Substitutions in a minibinder against an actinomycete regulator

An arginine projected from an exposed strand of the target, a putative transcriptional regulator from Actinomycetes, and both a helix and a strand of our 63-residue binder closed around it. Every structure and every effect on binding here came from a predictive model, and nothing was measured.

The target sequence was: MRSRWRSTYSRYWVANSSTSRPSIGDRDAREADHLKIGVGDPVVRLRRLRSVDETPWLLVQTVLPAERFPTLSPTQLENASLYALLRRRFGVEPSGADRWISAVIPDRNDAELLELAPGKPVLAIESVAWDADGVPFELYHALHRSEESRFYVGIR

The starting binder was: MKTATVYLEGNKITIEVDGKKREYELPTESLDEEERTFLVAKIVLNSALFFGEGDFKLKVFYN

Predicted starting complex, target first:
Amino acid sequence: MRSRWRSTYSRYWVANSSTSRPSIGDRDAREADHLKIGVGDPVVRLRRLRSVDETPWLLVQTVLPAERFPTLSPTQLENASLYALLRRRFGVEPSGADRWISAVIPDRNDAELLELAPGKPVLAIESVAWDADGVPFELYHALHRSEESRFYVGIR
Amino acid sequence: MKTATVYLEGNKITIEVDGKKREYELPTESLDEEERTFLVAKIVLNSALFFGEGDFKLKVFYN
């Protein structure tokens, strides 16, 4: 039986984008390993808060190799799909992803952005996407407020 | 930690774990990749193939 569901999409989000200065640390080494770039190589970081009917549901950080995406800016993502932009502007052909999914209790700042009571768990997704040549192009870190999801899917 | 292999062919989702497969269907094509990522994760969480699992890994292939 097909699930019955509604798709609602809010275009309100908080975006931060910068070309990161090279830095050294465990976090940058992990990003470099996932993206198959050098430790300290520059990245673009986008941080977005997405809402449905003024209720936040997704806090996401996207990390991209800056040398591959030199003109990417947050204003290009207003009311636009990141993947549609990457395909159209940069010729990226997404082919797959490795994803790690868990339940986490977000820190205080992230819980406040998501309008959650302290101690409420969320769905955490980390994703490394690769293109048709098998080259990683995107590291995705997301916290999903699952209790207020408007998406329903039936199991067959 | 179990790993699921996920094939996305339009709105058709095929989940495979240990040689066992289940098929699911997304009801709309208007979703962007972040919305689809969330729904795929929810489908895997709700799958009988993963009952009792906490953390899990997906390998996703786009068609």
């Amino acid at each position: 039986m097909r699930s019955r569901w509604r798709s609602t999409y809010s275009r309100y989000w908080v975006a931060n984008s910068s070309t990161s200065r090279p830095s050294i640390g465990d976090r940058d080494a992990r990003e470099a390993d996932h993206l198959k770039i050098g430790v300290g190589d520059p990245v673009v970081r986008l941080r977005r808060l997405r809402s449905v009917d003024e209720t936040p549901w997704l806090l996401v950080q996207t990390v991209l190799p800056a040398e591959r995406f030199p003109t990417l800016s947050p204003t290009q993502l207003e009311n636009a799909s990141l993947y549609a932009l990457l395909r159209r502007r940069f010729g990226v052909e997404p082919s797959g992803a490795d994803r790690w999914i868990s339940a986490v209790i977000p820190d205080r700042n992230d819980a406040e952005l998501l309008e959650l009571a302290p101690g409420k768990p969320v769905l955490a997704i980390e994703s490394v996407a690769w293109d048709a040549d098998g080259v990683p192009f995107e590291l995705y870190h997301a916290l999903h407020r699952s209790e207020e999801s408007r998406f329903y899917v039936g199991i067959r | 930690m179990k790993t699921a292999t996920v094939y996305l062919e339009g709105n058709k989702i095929t989940i495979e774990v240990d040689g066992k497969k289940r098929e699911y269907e997304l009801p709309t094509e208007s979703l962007d990749e972040e919305e689809r990522t969330f729904l795929v994760a929810k489908i895997v969480l709700n799958s009988a193939l993963f009952f009792g699992e906490g953390d899990f890994k997906l390998k996703v292939f786009y068609n």

That arginine was the target's R99. The binder's fourth strand ran alongside it, with F56, L58, V60 and Y62 pairing backbone to backbone with the target's I101, R99, A97 and S95. The binder's helix laid F38 in a largely hydrophobic patch, while its acidic D32, E34 and E35 faced the target's R50. Each mutant carried two substitutions in the binder and was compared with the baseline, the best design up to that point.

We began with E34L and F38N, which ranked far worse than the starting design. The binder's E34 had formed salt bridges with the target's R48 and R50, and F38 had rested against the target's W57, L123, H144 and F151. The mutant could not be placed with confidence, so its contacts were unknown. Presumably leucine left the arginines without a partner, asparagine was too small and polar for the patch, or both.

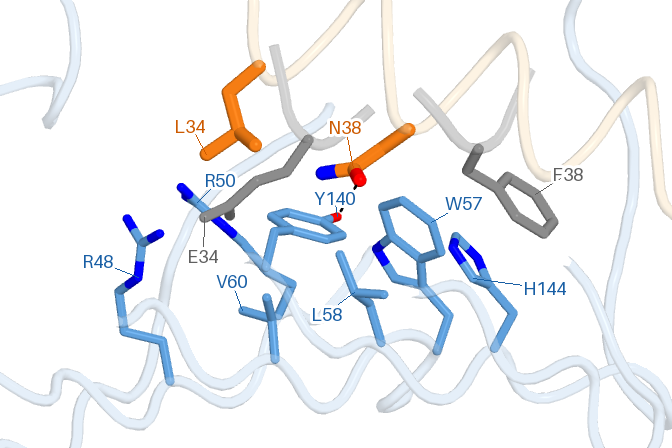
F38N and E34L near the target's R48, R50, W57 and H144, with old side chains gray, new ones orange and target residues blue. Here and below, any dashes link polar atoms that lie close in one sampled model; only those that persist from model to model count as bonds in the text.

P27I with E33K left the modelled interaction about as strong as before. The binder's I27 gained a backbone hydrogen bond to the target's G154, and K33 stayed against the target's Y83 while pairing with its E138. However, the binder's T37 lost its hydrogen bond to the target's R99. Gains and losses may have cancelled, and the baseline stood.

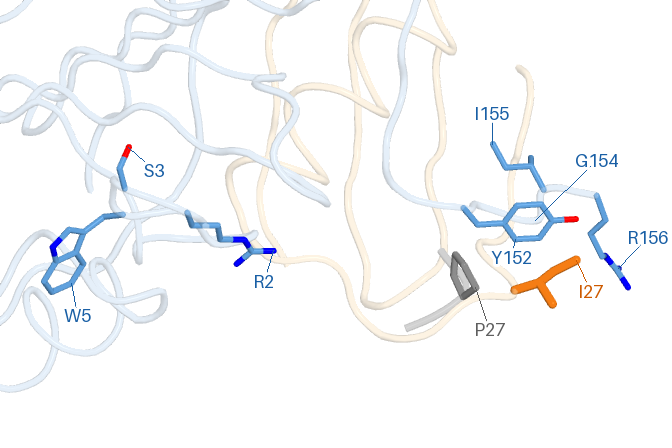
P27I beside the target's W5, Y152 and G154.

The mutant with E33D and E34S was far less likely to bind, by the model, and had no reliable placement. Aspartate shortened the side chain that had leaned on the target's Y83, and serine removed the charge facing its R48 and R50. That lost charge, shared with E34L, was a plausible cause, though neither substitution was tested alone.

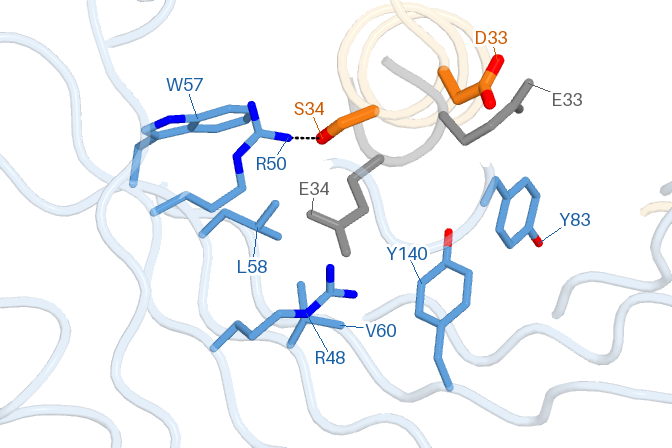
E34S and E33D near the target's R48, R50 and Y83.

Next came E35D and L58E, far inferior by the score. The binder's E35 had reached the target's R50 and W57, and the binder's L58 had lain against the target's R99 and I101. No dependable complex emerged. A glutamate near arginine might look attractive, but it may have put a charge where hydrocarbon was needed.

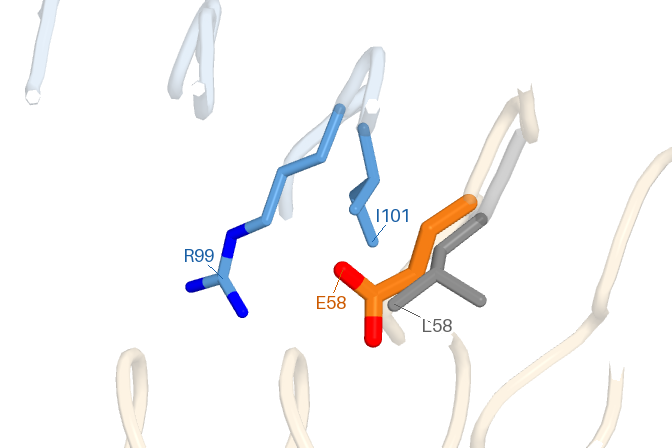
L58E beside the target's R99 and I101.

E35T and L58N, at the same positions, also ranked far worse, again with an uncertain binding arrangement. Asparagine is close to leucine in size but polar, which suggested that the surface by the target's I101 favored a hydrophobic partner. Threonine also removed an acid from beside the target's R50, so the blame could not be assigned.

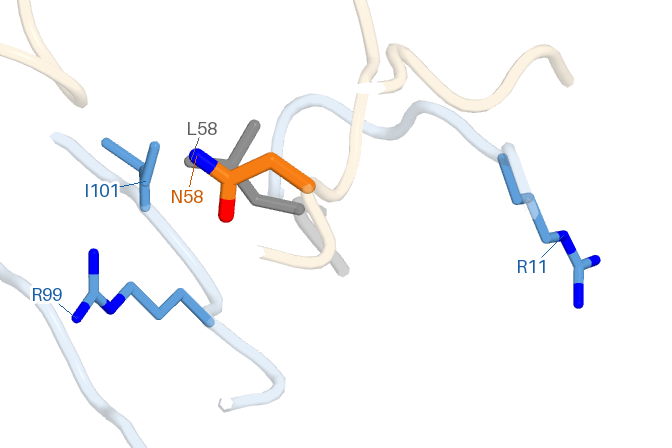
L58N near the target's R11, R99 and I101.

With K59F and V60A, the binder was predicted to bind much more weakly, and the model found no trustworthy position for it. Its K59 had made a salt bridge to the target's D98, and its V60 had touched the target's R99. Phenylalanine cannot supply that charge, while alanine offers less surface and favors strands less than valine does.

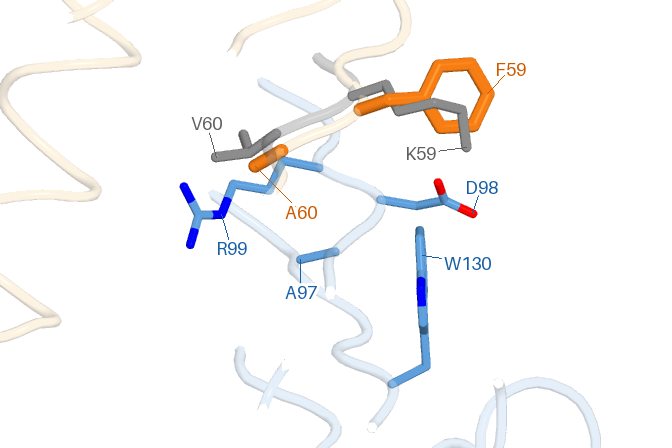
V60A and K59F near the target's A97, D98, R99 and W130.

M1V with D55F made the modelled interaction much weaker. The binder's M1 had only grazed the target's W100, and D55 had rested on its S102. Neither replacement kept a lasting contact. The binder also shifted, parting its F38 from the target's S149 and its F56 from the side chain of the target's I101. That movement may have mattered more than the small local losses.

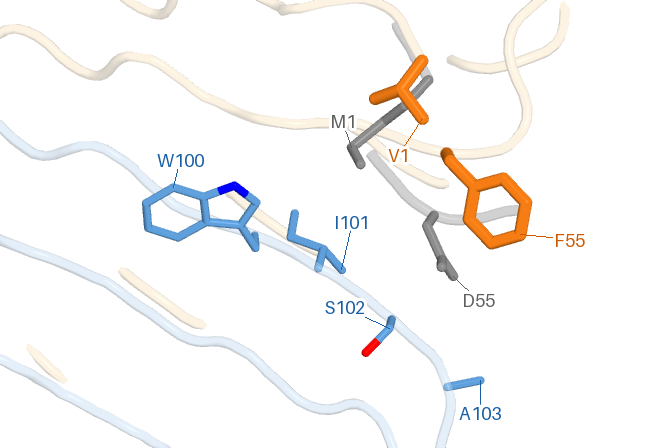
D55F and M1V near the target's W100, I101 and S102.

The pair E34D and F56I ranked better and became the baseline. The binder's D34 kept both salt bridges to the target's R48 and R50 and added a hydrogen bond to its Y140. Next door, the binder's E33 gained hydrogen bonds to the target's S81 and the backbone of its L82 and Y83. The binder's I56 kept the backbone bond to the target's I101, though without phenylalanine's packing. The shorter acid may have seated the helix better, and isoleucine suits a strand, but their contributions were not separated.

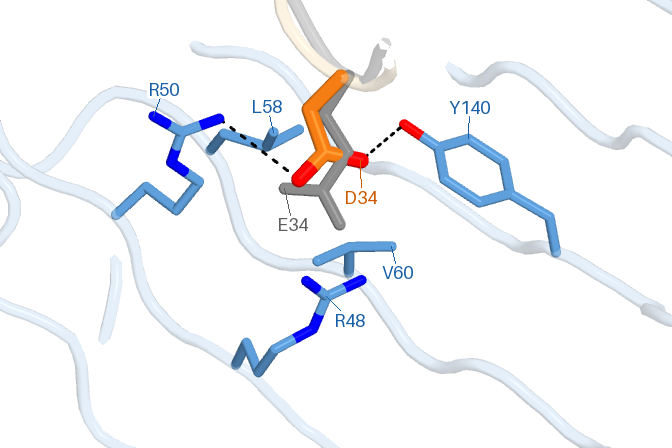
E34D among the target's R48, R50, L58 and Y140.

Adding E25F and F38Y gave a mutant predicted to bind more tightly, and both were carried forward. The binder's E25 had held no persistent contact, whereas F25 lay against the target's R156 and formed a backbone hydrogen bond with its G154. The binder's Y38 stayed on the target's W57, L123 and H144 but let go of F151. The extra anchor near the target's C-terminus was an appealing explanation, although tyrosine could have contributed.

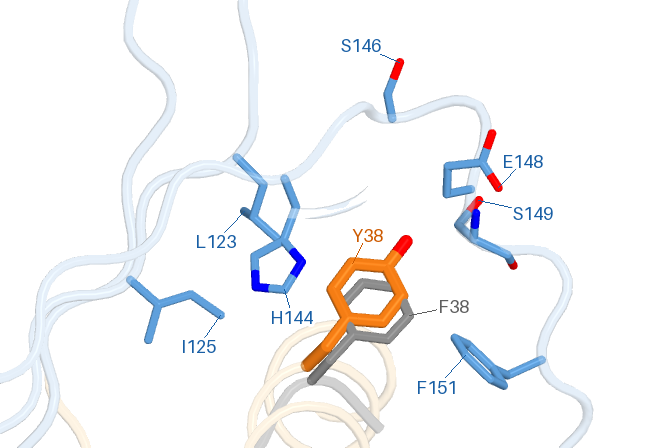
F38Y near the target's L123, H144 and F151.

On this new baseline, T37I and L45I ranked about the same and were not kept. The binder's I37 lacked threonine's hydrogen bond to the target's R99 but still touched R99, I125 and Y140. Its I45, like leucine, covered the target's I101 and L123, and its I56 gained contact with I101. Hydrophobic packing may have made up for the missing bond.

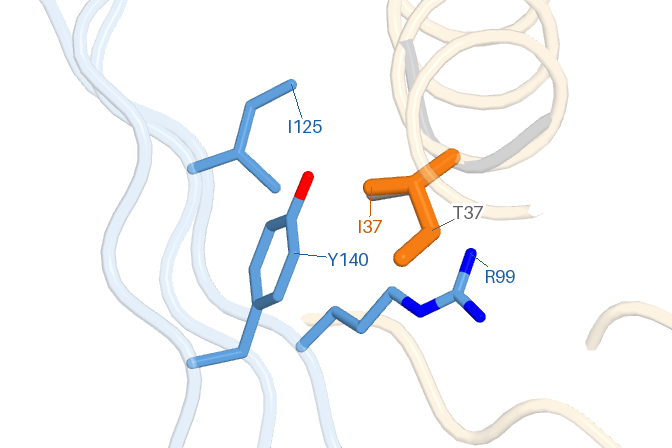
T37I beside the target's R99, I125 and Y140.

F25D with P27A was inferior by the score. The binder's D25 only brushed the target's C-terminal stretch, losing the backbone bond to G154 and the packing on R156. Its A27 gave up proline's contact with the target's Y152. Both smaller residues offered less surface, which probably loosened this edge of the interface.

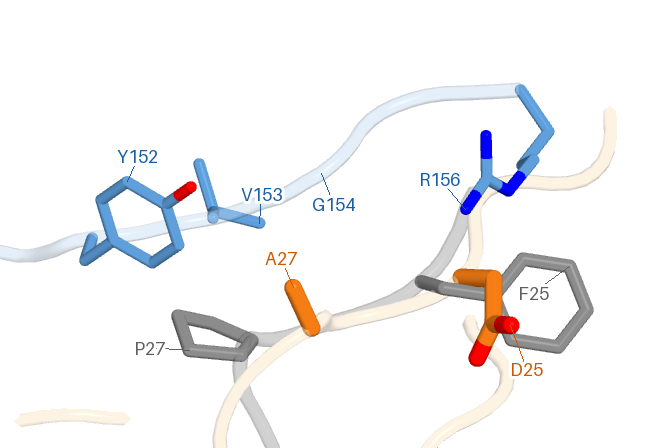
F25D and P27A near the target's Y152, G154 and R156.

N46E and F51L made the binder less likely to bind, by the model. Neither position held a stable contact with the target before or after, so the contacts did not explain the result.

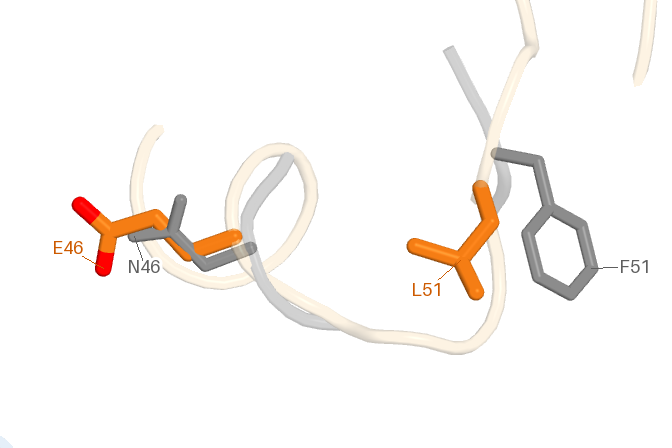
N46E and F51L, with no target residue close enough to be drawn.

For L45K with F61I, predicted binding was essentially unchanged, and the baseline stayed. The binder's K45 still lay on the target's I101 and L123, probably through the hydrocarbon part of its side chain. Its I61 lost phenylalanine's contact with the target's W130, while its L39 and D55 picked up the target's W5 and S102, perhaps in compensation.

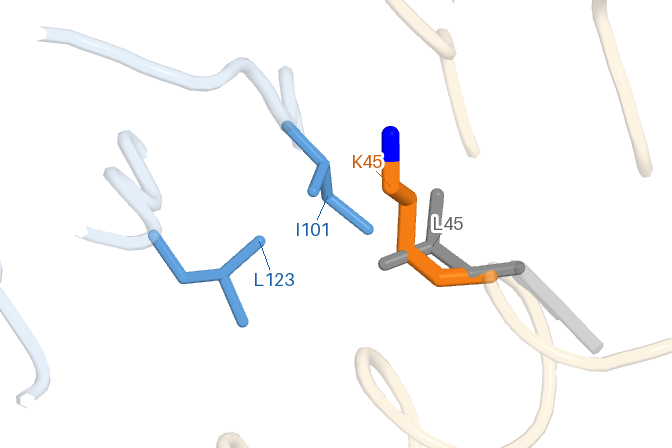
L45K beside the target's I101 and L123.

T37I returned with V60T, and the modelled interaction got weaker. The binder's T60 kept its backbone bond to the target's A97 but no longer packed on R99, and I37 again lacked the hydrogen bond to that arginine. The binder's E33 gained a salt bridge to R99 but lost its bonds to the target's S81 and L82. Since T37I had been tolerated alongside L45I, suspicion fell on the more polar residue at 60, or on disturbing two partners of R99 together.

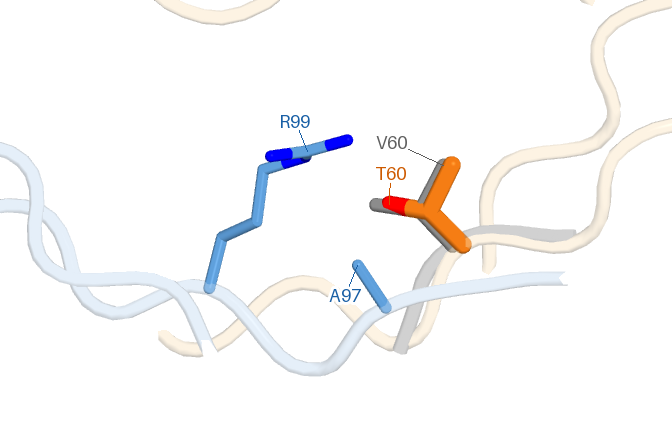
V60T beside the target's A97 and R99.

The M1F and D32N mutant ranked far worse. The binder's F1 gained contact with the target's W100, but neutral N32 lost the salt bridge to its R50. The binder's D34 also lost its bridge to the target's R48, and T37 its hydrogen bond to R99. Removing one charge may have unsettled the wider polar network.

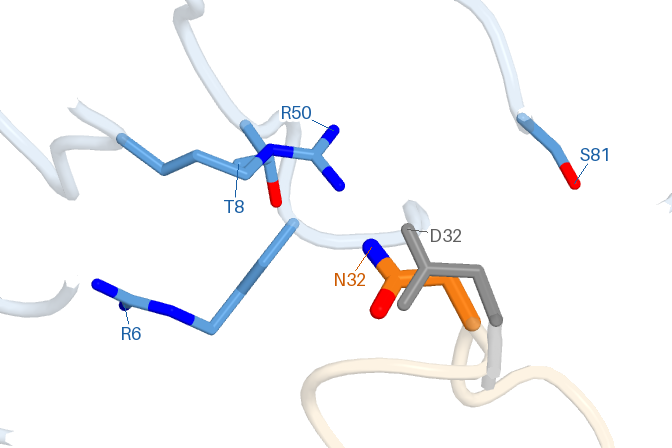
D32N near the target's R6, R50 and S81.

D32W with F61S was predicted to bind far more weakly, with no credible placement on the target. Tryptophan put a bulky, uncharged ring where aspartate had paired with the target's R50, and serine removed the ring that had met its W130. Because F61I had been tolerated, the lost acid seemed the likelier cause, though serine might also have destabilized the strand.

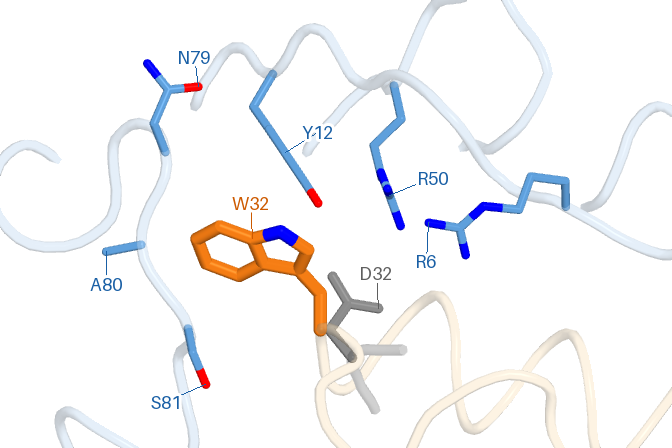
D32W near the target's R6, Y12, R50 and S81.

D34E and I56F, which restored two starting residues, proved far inferior by the score. The binder's E34 still bridged the target's R48 and R50, but its hydrogen bond to Y140 vanished, as did those from the binder's E33 to the target's S81, L82 and Y83. The binder's F56 lost the backbone bond to the target's I101. This mirrored the earlier result and supported D34 and I56 as a pair.

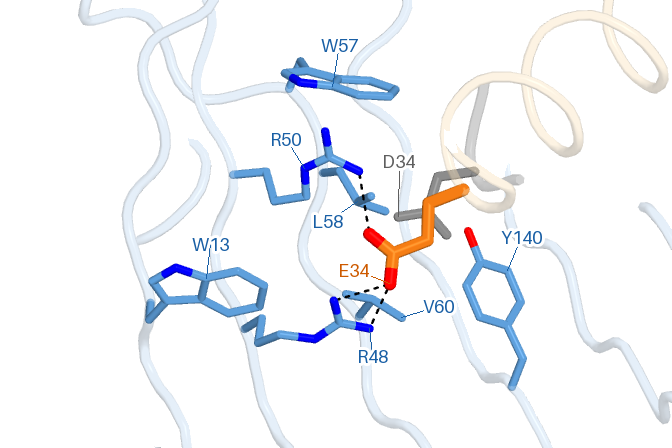
D34E among the target's R48, R50, L58 and Y140.

Combining F25D with L58A left the binder much less likely to bind, by the model. This time its D25 kept the backbone bond to the target's G154 and formed a salt bridge with R156. Its A58 kept the backbone bond to the target's R99 but lost leucine's packing on R99 and I101. That gap was the likelier cause, in keeping with the other substitutions at 58, although F25D had appeared in a weaker mutant before.

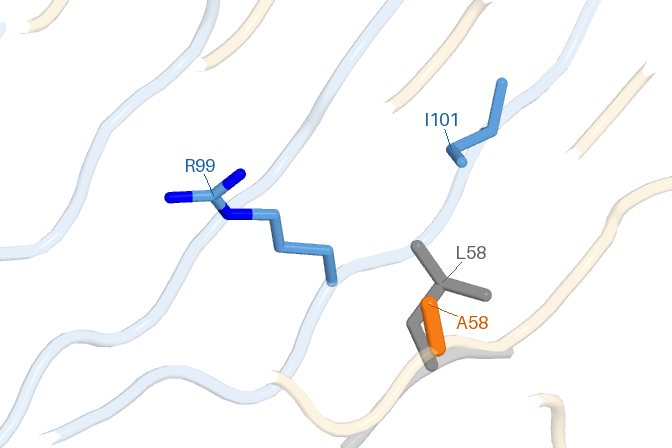
L58A beside the target's R99 and I101.

L31E and D55W ranked far worse. The binder's position 31 had no regular contact in either form. Its W55 settled against the target's W100 and S102, where aspartate had made only glancing contact, while its E35 came away from the target's W57. These changes hardly explained so large a drop, but both aromatic residues tried at 55 had now accompanied poor outcomes.

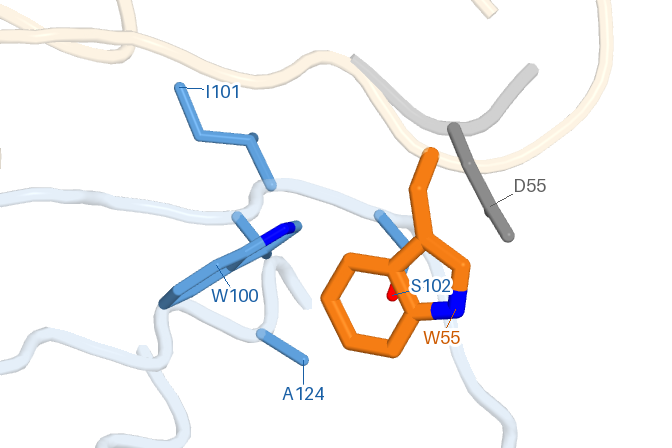
D55W near the target's W100, I101 and S102.

The best design overall therefore carried E25F, E34D, F38Y and F56I. It ranked far better than the start, and its predicted interface was confident.

Its sequence was: MKTATVYLEGNKITIEVDGKKREYFLPTESLDEDERTYLVAKIVLNSALFFGEGDIKLKVFYN

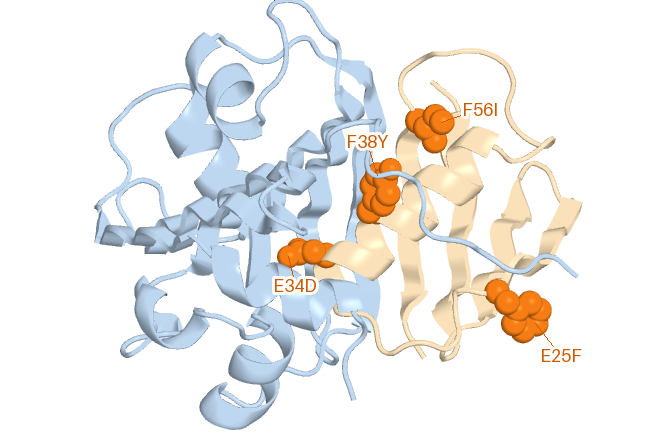
The final complex, with the target pale blue, the binder pale orange and the side chains that differ from the start as orange spheres.

What did this target want from a binder? With the caution that substitutions always came in pairs, the predictions favored a strand paired along the target's S95 to I101. That strand had isoleucine at 56, hydrophobic L58 and V60 against the target's R99, lysines at 57 and 59 facing its D98, and Y62 hydrogen bonded to R99.

They also favored acids at binder positions 32 and 34 for the target's R50 and R48, with the short aspartate at 34 bonding to its Y140 and the binder's E33 reaching its S81 to Y83. An aromatic residue at 38 suited the target's W57, L123 and H144, and phenylalanine at 25 extended the interface to its G154 and R156. Binder positions 37, 45 and 61 allowed some variation. The predictions argued against neutralizing 32 or 34, making 58 or 60 small or polar, and placing a bulky ring at 55.